The target is a gamma-butyrobetaine hydroxylase-like N-terminal domain-containing protein from Pentapetalae: MSEFLRIHSPAVDAKVRSIAGEKVISGRRHVGIMSAEPVGNYGVRIVFDDLHNTGIYSWDYLYHLGSNKFSLMRNYIKTLNKYGLKRDPPRRK

The starting design is an 88-residue minibinder: MDDDDDIEEFIQILKLLIKLYKEIKAAIRAAARRPSSPEDRRRARELKISMRGAKRVLRFYAEFLKEIFPDDPEARRVVDEMARAIRS

Backbone model:
Amino acid sequence: MSEFLRIHSPAVDAKVRSIAGEKVISGRRHVGIMSAEPVGNYGVRIVFDDLHNTGIYSWDYLYHLGSNKFSLMRNYIKTLNKYGLKRDPPRRK
Amino acid sequence: MDDDDDIEEFIQILKLLIKLYKEIKAAIRAAARRPSSPEDRRRARELKISMRGAKRVLRFYAEFLKEIFPDDPEARRVVDEMARAIRS
Repeated sequence: MSEFLRIHSPAVDAKVRSIAGEKVISGRRHVGIMSAEPVGNYGVRIVFDDLHNTGIYSWDYLYHLGSNKFSLMRNYIKTLNKYGLKRDPPRRK
Repeated sequence: MDDDDDIEEFIQILKLLIKLYKEIKAAIRAAARRPSSPEDRRRARELKISMRGAKRVLRFYAEFLKEIFPDDPEARRVVDEMARAIRS
């Protein structure tokens, strides 16, 4: 499971919705990592099982994410609640 | 927060980072087996910088798991794996 890395991907998906000037990614609670590979001398490209494959995470960025995980997740959940969005993907009928 | 989700996510990230660290180290060793061109030497230096950055990140995630989830058996196994990977 790698929701945290997925919602903080440095790459912008063309299909990510913008609400009131904020880009909000939801429904990714169970997204996993398919693969990762080193990029140059500074980081890693991560491919997720929702087919997002354009995120290149520098080592400094990965450190930042880890050291700020709780505040970043708290703010993310607050933003989801503000717009009535869920971490869990919607069920399909 | 949700401790079970947090612990599993940190474990998976650490496992990913360990795998990447081992791949970088293997690439450095493979480059060292070949005669040194200027290009090969430059690439080896770049990989060593990348390995240093990865090691800093690995240490942080491992220390976090040890501090926050000291009794989780899977977290301990992955932290031990990281320690072995860094030492070699």

The site has a hydrophobic center, where the target's W59 lies beside strand residues A36, P38 and V44, with G40 and N41 in an adjoining loop. A helical surface continues from W59 through Y63 and G66 to K69, F70 and M73, and the target's F4 and L5 form another edge. The binder covers this surface with its first two helices. Every structure here is predicted, and each verdict on binding comes from evaluating the modelled interface, with nothing measured. Each mutant is made from, and compared with, the best design so far, called the incumbent.

The first mutant combines R56Y and F64Y in helix 2. Binder R56 forms a salt bridge with target D60 and lies against Y63, while binder F64 rests on target F70. Predicted affinity decreases, and the model cannot place the mutant reliably. Losing the charge pair or adding a hydroxyl to a nonpolar contact could each be responsible.

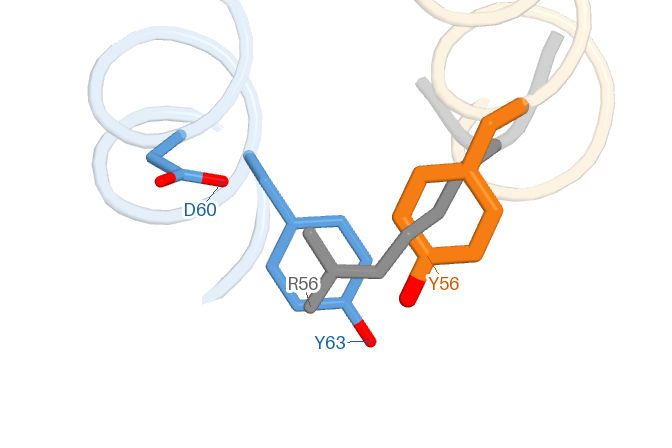
R56Y beside target D60 and Y63, with the old side chain in gray, the new one in orange and target residues in blue. In every panel, a dashed line is a polar contact in that particular model; a bond that most other predictions lack is treated as absent in the text.

The next pairs I24L with S50D. Binder I24, in helix 1, contacts target P38 and W59; binder S50, in helix 2, sits against target N41 and hydrogen-bonds to W59. By the model, this mutant is far less likely to bind. No dependable complex emerges, but a carboxylate plausibly fits poorly in the serine's close polar setting. The reshaped side chain at 24 may also contribute.

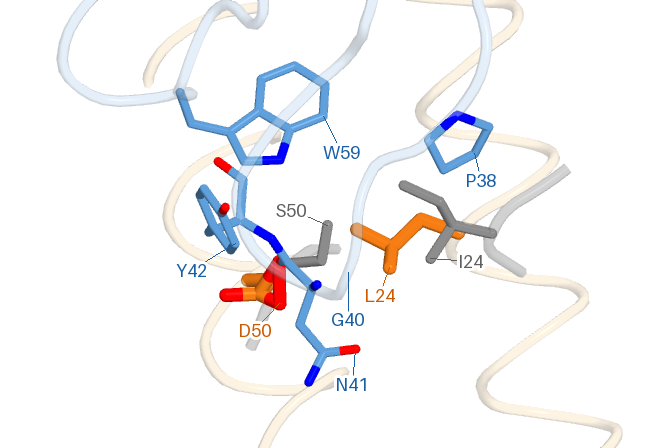
S50D and I24L with target P38, G40, N41, Y42 and W59.

E23Q removes a charge from a helix 1 residue that only grazes target P38. Predicted affinity is essentially unchanged, and the starting design stays. The glutamine grazes P38 in the same way, which suggests that the charge matters little at this edge.

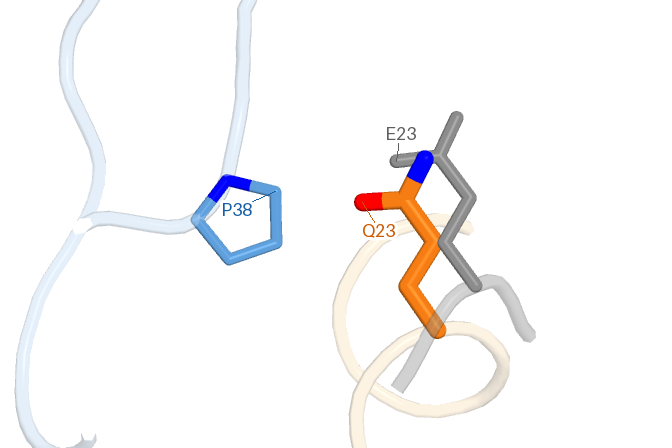
E23Q near target P38.

Y61V replaces a helix 2 tyrosine that lies over target G66 and hydrogen-bonds to the backbone of L62 and G66. Predicted affinity decreases sharply, and the binder's placement becomes uncertain. Glycine leaves the target helix's backbone exposed, a good surface for a flat ring tipped with a hydroxyl. Valine probably fails because it has neither the reach nor the hydrogen-bonding group.

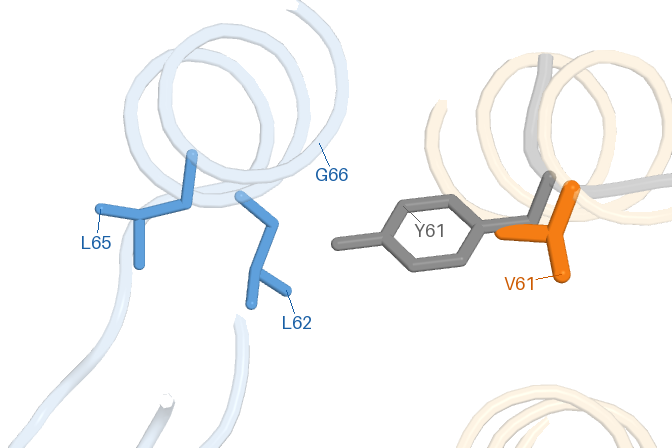
Y61V with target L62, L65 and G66.

I13L swaps one isomer for another in helix 1, where the isoleucine meets target L5. The model rates the mutant less likely to bind and finds no trustworthy arrangement for it. Since size and hydrophobicity are preserved, the position of the side chain's branch seems to matter here.

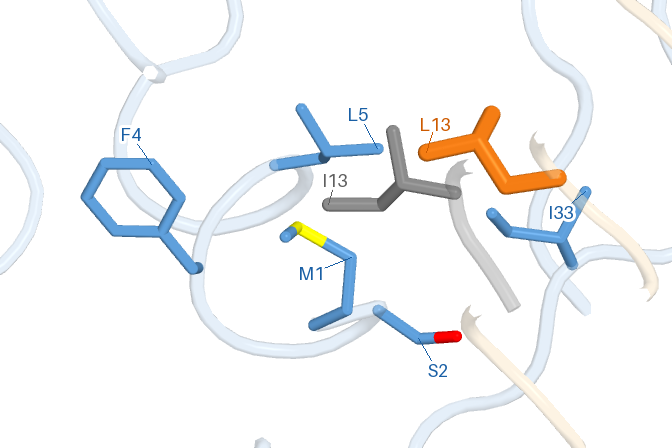
I13L among target M1, S2, F4, L5 and I33.

E46Q neutralizes a helix 2 glutamate that leans on target N41. Predicted affinity holds about level, so the change is not kept. Glutamine maintains the contact, which apparently does not depend on a negative charge.

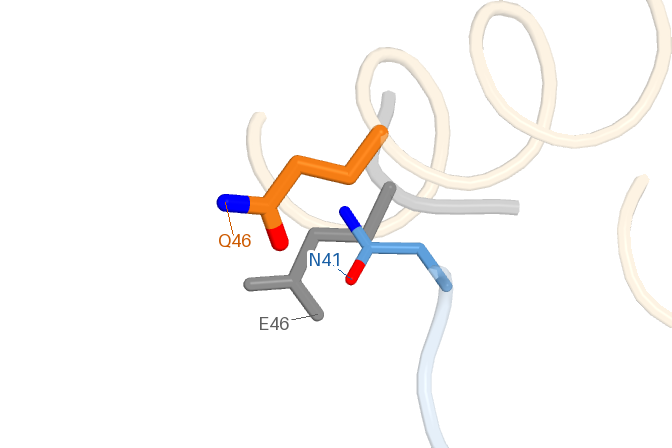
E46Q next to target N41.

D6E and L17I come together in helix 1. Binder D6 forms a salt bridge with target K69, and binder L17 brushes target W59 and L62. Predicted affinity increases, and this mutant becomes the incumbent, carrying both changes forward. E6 keeps the salt bridge and also reaches target F70, while I17 only skims W59. Elsewhere, binder I49 gains contact with target N41, and binder I24 loses contact with target W59. Glutamate's extra methylene is a plausible source of the gain, although neither change is tested alone.

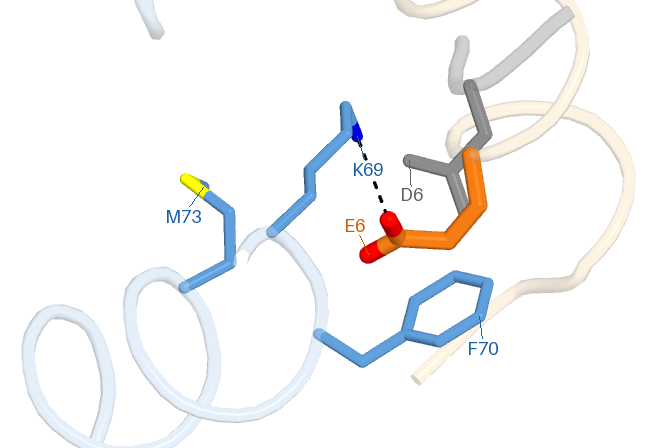
D6E with target K69, F70 and M73.

S50Q and F60E both alter helix 2. In the new incumbent, S50 hydrogen-bonds to target W59 and, backbone to backbone, to N41; binder F60 covers target Y63, G66 and S67. The mutant is much less likely to bind, by the model, and has no well-defined position on the target. Glutamine may crowd the loop, while glutamate puts a charge where an aromatic face lay. Their shares of the loss cannot be separated.

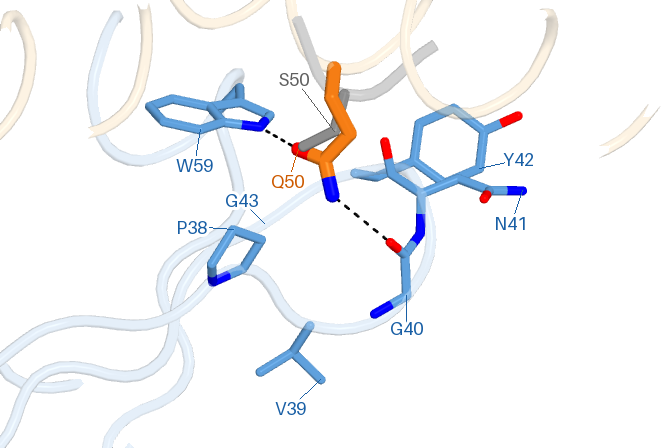
S50Q with target residues P38 through G43 and W59.

A54S adds a hydroxyl to a helix 2 alanine that sits against target W59. Predicted affinity decreases. The serine still touches W59, but binder S50 loses its backbone hydrogen bonds with target N41 and W59, and binder I24 comes away from target P38. A slightly larger, more polar group against the tryptophan appears to disturb the seating of nearby residues.

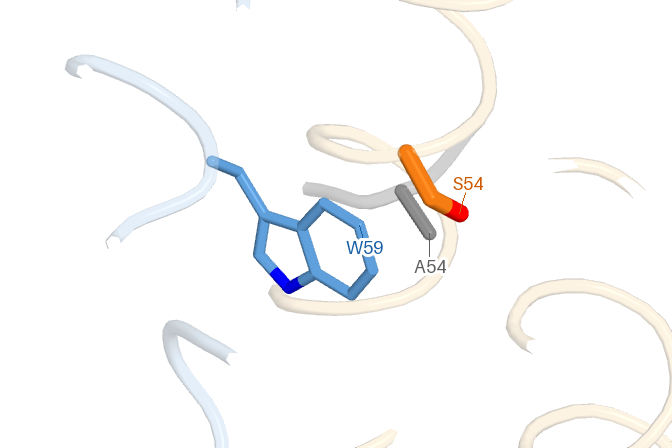
A54S against target W59.

A54S appears again, now with L20G. Binder L20 reaches from helix 1 to target A36, E37, V44 and W59, the same tryptophan that A54 touches. The decrease in predicted affinity is large, and the model settles on no reliable complex. Because A54S alone costs less, L20G probably adds damage of its own: glycine removes a central hydrophobic side chain and also tends to loosen a helix.

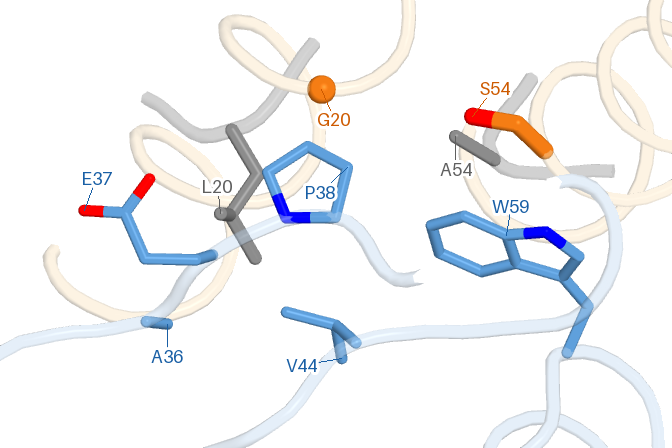
L20G and A54S with target A36, E37, P38, V44 and W59.

F64L trades the helix 2 ring that rests on target F70 for a smaller aliphatic group. The mutant is about as likely to bind as the incumbent, by the model, and is not adopted. Leucine gives up F70 and makes only glancing contact with target G66, so this aromatic pairing looks dispensable, at least with a hydrophobic replacement.

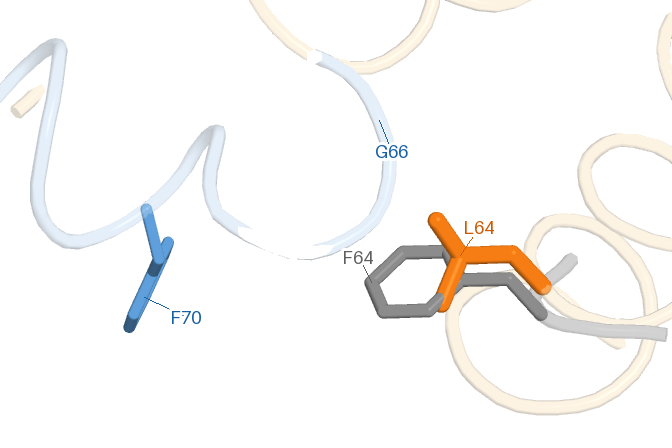
F64L near target G66 and F70.

E6P replaces the binder glutamate that pairs with target K69 and touches F70. Predicted affinity decreases steeply. Proline hardly reaches K69, and the binder's acidic N-terminal stretch rearranges: D5 loses its salt bridge to target R29, while D4 pairs with target R29 and R87. Those new pairs evidently do not compensate for the lost contacts and for proline's likely distortion of the start of helix 1.

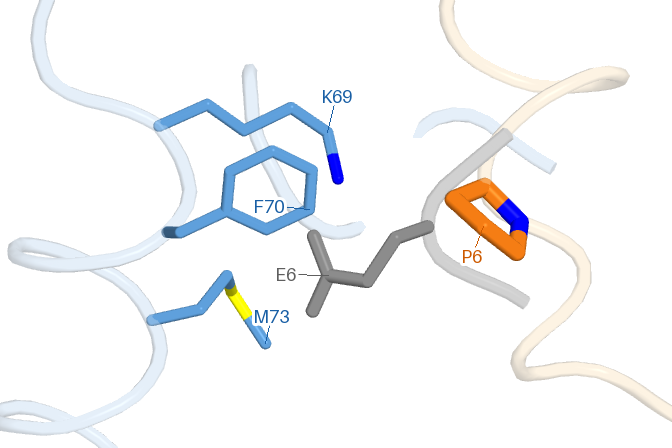
E6P with target K69, F70 and M73.

E6M changes the same glutamate, this time alongside F60G, which removes the binder ring covering target Y63, G66 and S67. Predicted affinity stays about the same, and the incumbent stands. M6 lies against target K69, F70 and M73 without a salt bridge, and G60 scarcely meets target Y63. Binder M1 picks up target I77, binder F64 shifts from target F70 to G66 and S67, and binder S50 loses its backbone hydrogen bonds. The methionine's packing and the relocated F64 may offset the missing ring, so neither change can be assumed neutral alone.

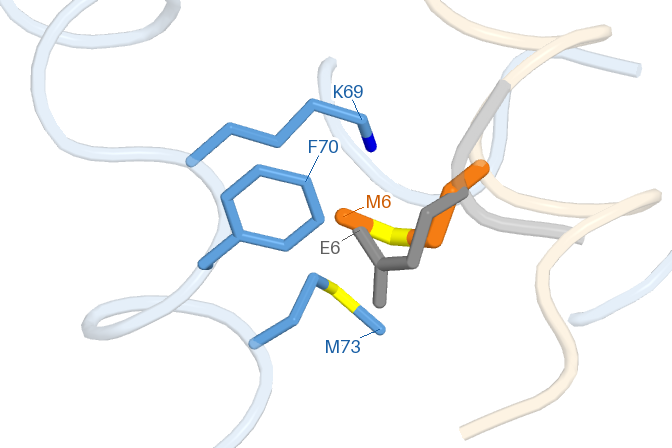
E6M beside target K69, F70 and M73.

L47A and F64Q alter two hydrophobic residues of helix 2, which contact target P38 and F70 respectively. The model finds binding far less likely and leaves the geometry unresolved. Since leucine is tolerated at 64, loss of the ring alone is an unlikely explanation. Uncovering P38, introducing a polar amide at 64, or both could account for the result.

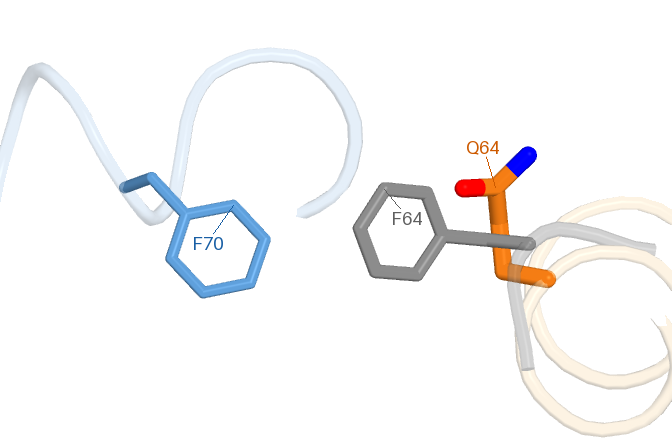
F64Q next to target F70.

E6D restores the original aspartate opposite target K69 and F70, while E46V replaces the binder glutamate lying along target G40 and N41. Predicted affinity decreases. Both new residues keep the same partners, including the salt bridge to K69, so the contacts do not explain the loss. Aspartate and valine are both poorer helix formers than glutamate, which may play a part.

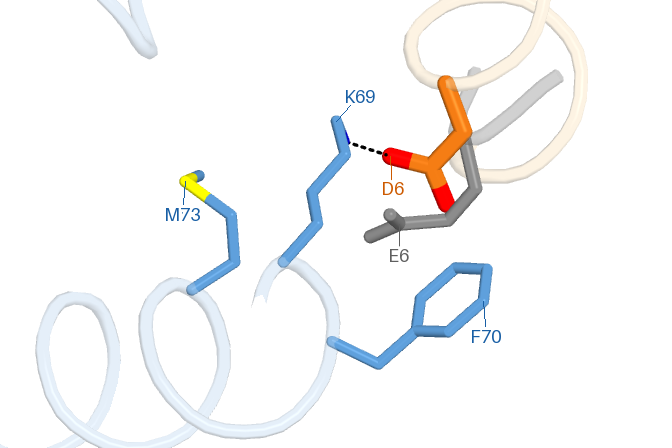
E6D with target K69, F70 and M73.

L16I and S50A change one residue in each helix. Binder L16 touches target I33, and binder S50 makes its hydrogen bonds with target N41 and W59. Predicted affinity decreases greatly, with no credible docking to inspect. Alanine is small enough to fit, so the missing hydroxyl is a reasonable suspect, although the altered branching at 16 could also be at fault.

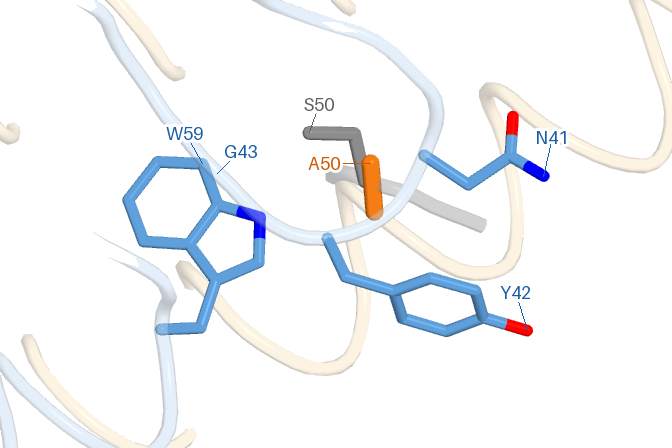
S50A with target N41, Y42, G43 and W59.

E6H puts an imidazole in place of the glutamate that bridges to target K69 and contacts F70. Predicted affinity increases greatly, and this mutant becomes the incumbent. Histidine hydrogen-bonds to K69 and lies against both F70 and M73 of the target. As the only change, it earns the credit. It probably succeeds by combining a polar link to the lysine, which the acids offer, with the broader nonpolar contact seen for methionine.

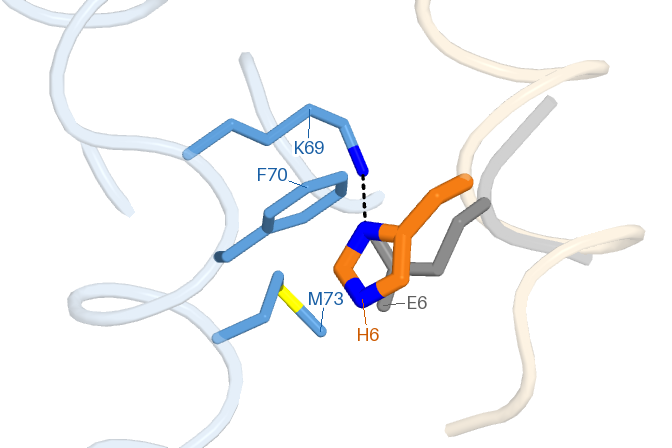
E6H among target K69, F70 and M73.

The best design overall differs from the start by D6H and L17I and is far more likely to bind, by the model: MDDDDHIEEFIQILKLIIKLYKEIKAAIRAAARRPSSPEDRRRARELKISMRGAKRVLRFYAEFLKEIFPDDPEARRVVDEMARAIRS

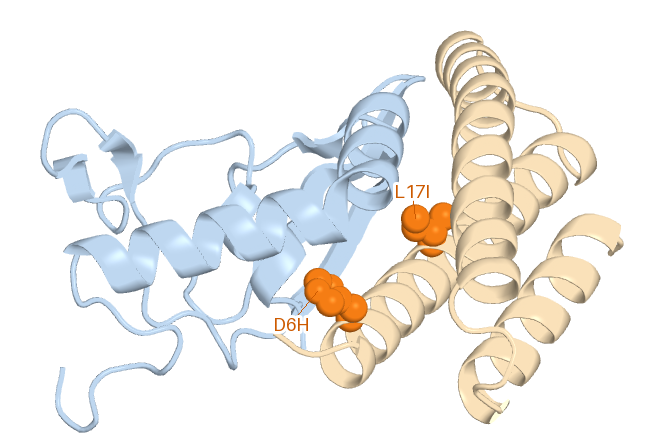
The whole final complex, with the target in pale blue, the binder in pale orange and the side chains changed by D6H and L17I as orange spheres.

The predictions favor a binder that surrounds the target's W59 and adjacent strands with closely fitted nonpolar side chains. In the final model, binder I17, A54 and V57 meet target W59, binder L20 covers target A36 and V44, and binder I24 and L47 meet target P38. Position 54 does better as alanine than serine, and position 20 appears to need hydrophobic bulk. Binder 13, facing target F4 and L5, prefers isoleucine to leucine.

The favored polar contacts are just as specific. The strongest evidence supports tyrosine at binder 61, bonding to the backbone of target L62 and G66, and histidine at binder 6, bonding to target K69 while covering F70 and M73. Serine at binder 50, between target N41 and W59, is also worth keeping: every mutant that replaces it loses heavily in predicted affinity, though each carries a second change. Binder R56, paired with target D60, and binder F60, over the target helix, have less direct support.

The model leaves room for glutamine at binder 23 or 46 and leucine at 64, without rewarding them. It disfavors proline at 6, a short side chain at 61 and added polarity at 54, and it gives reason for caution about trimming the leucines at 20 and 47.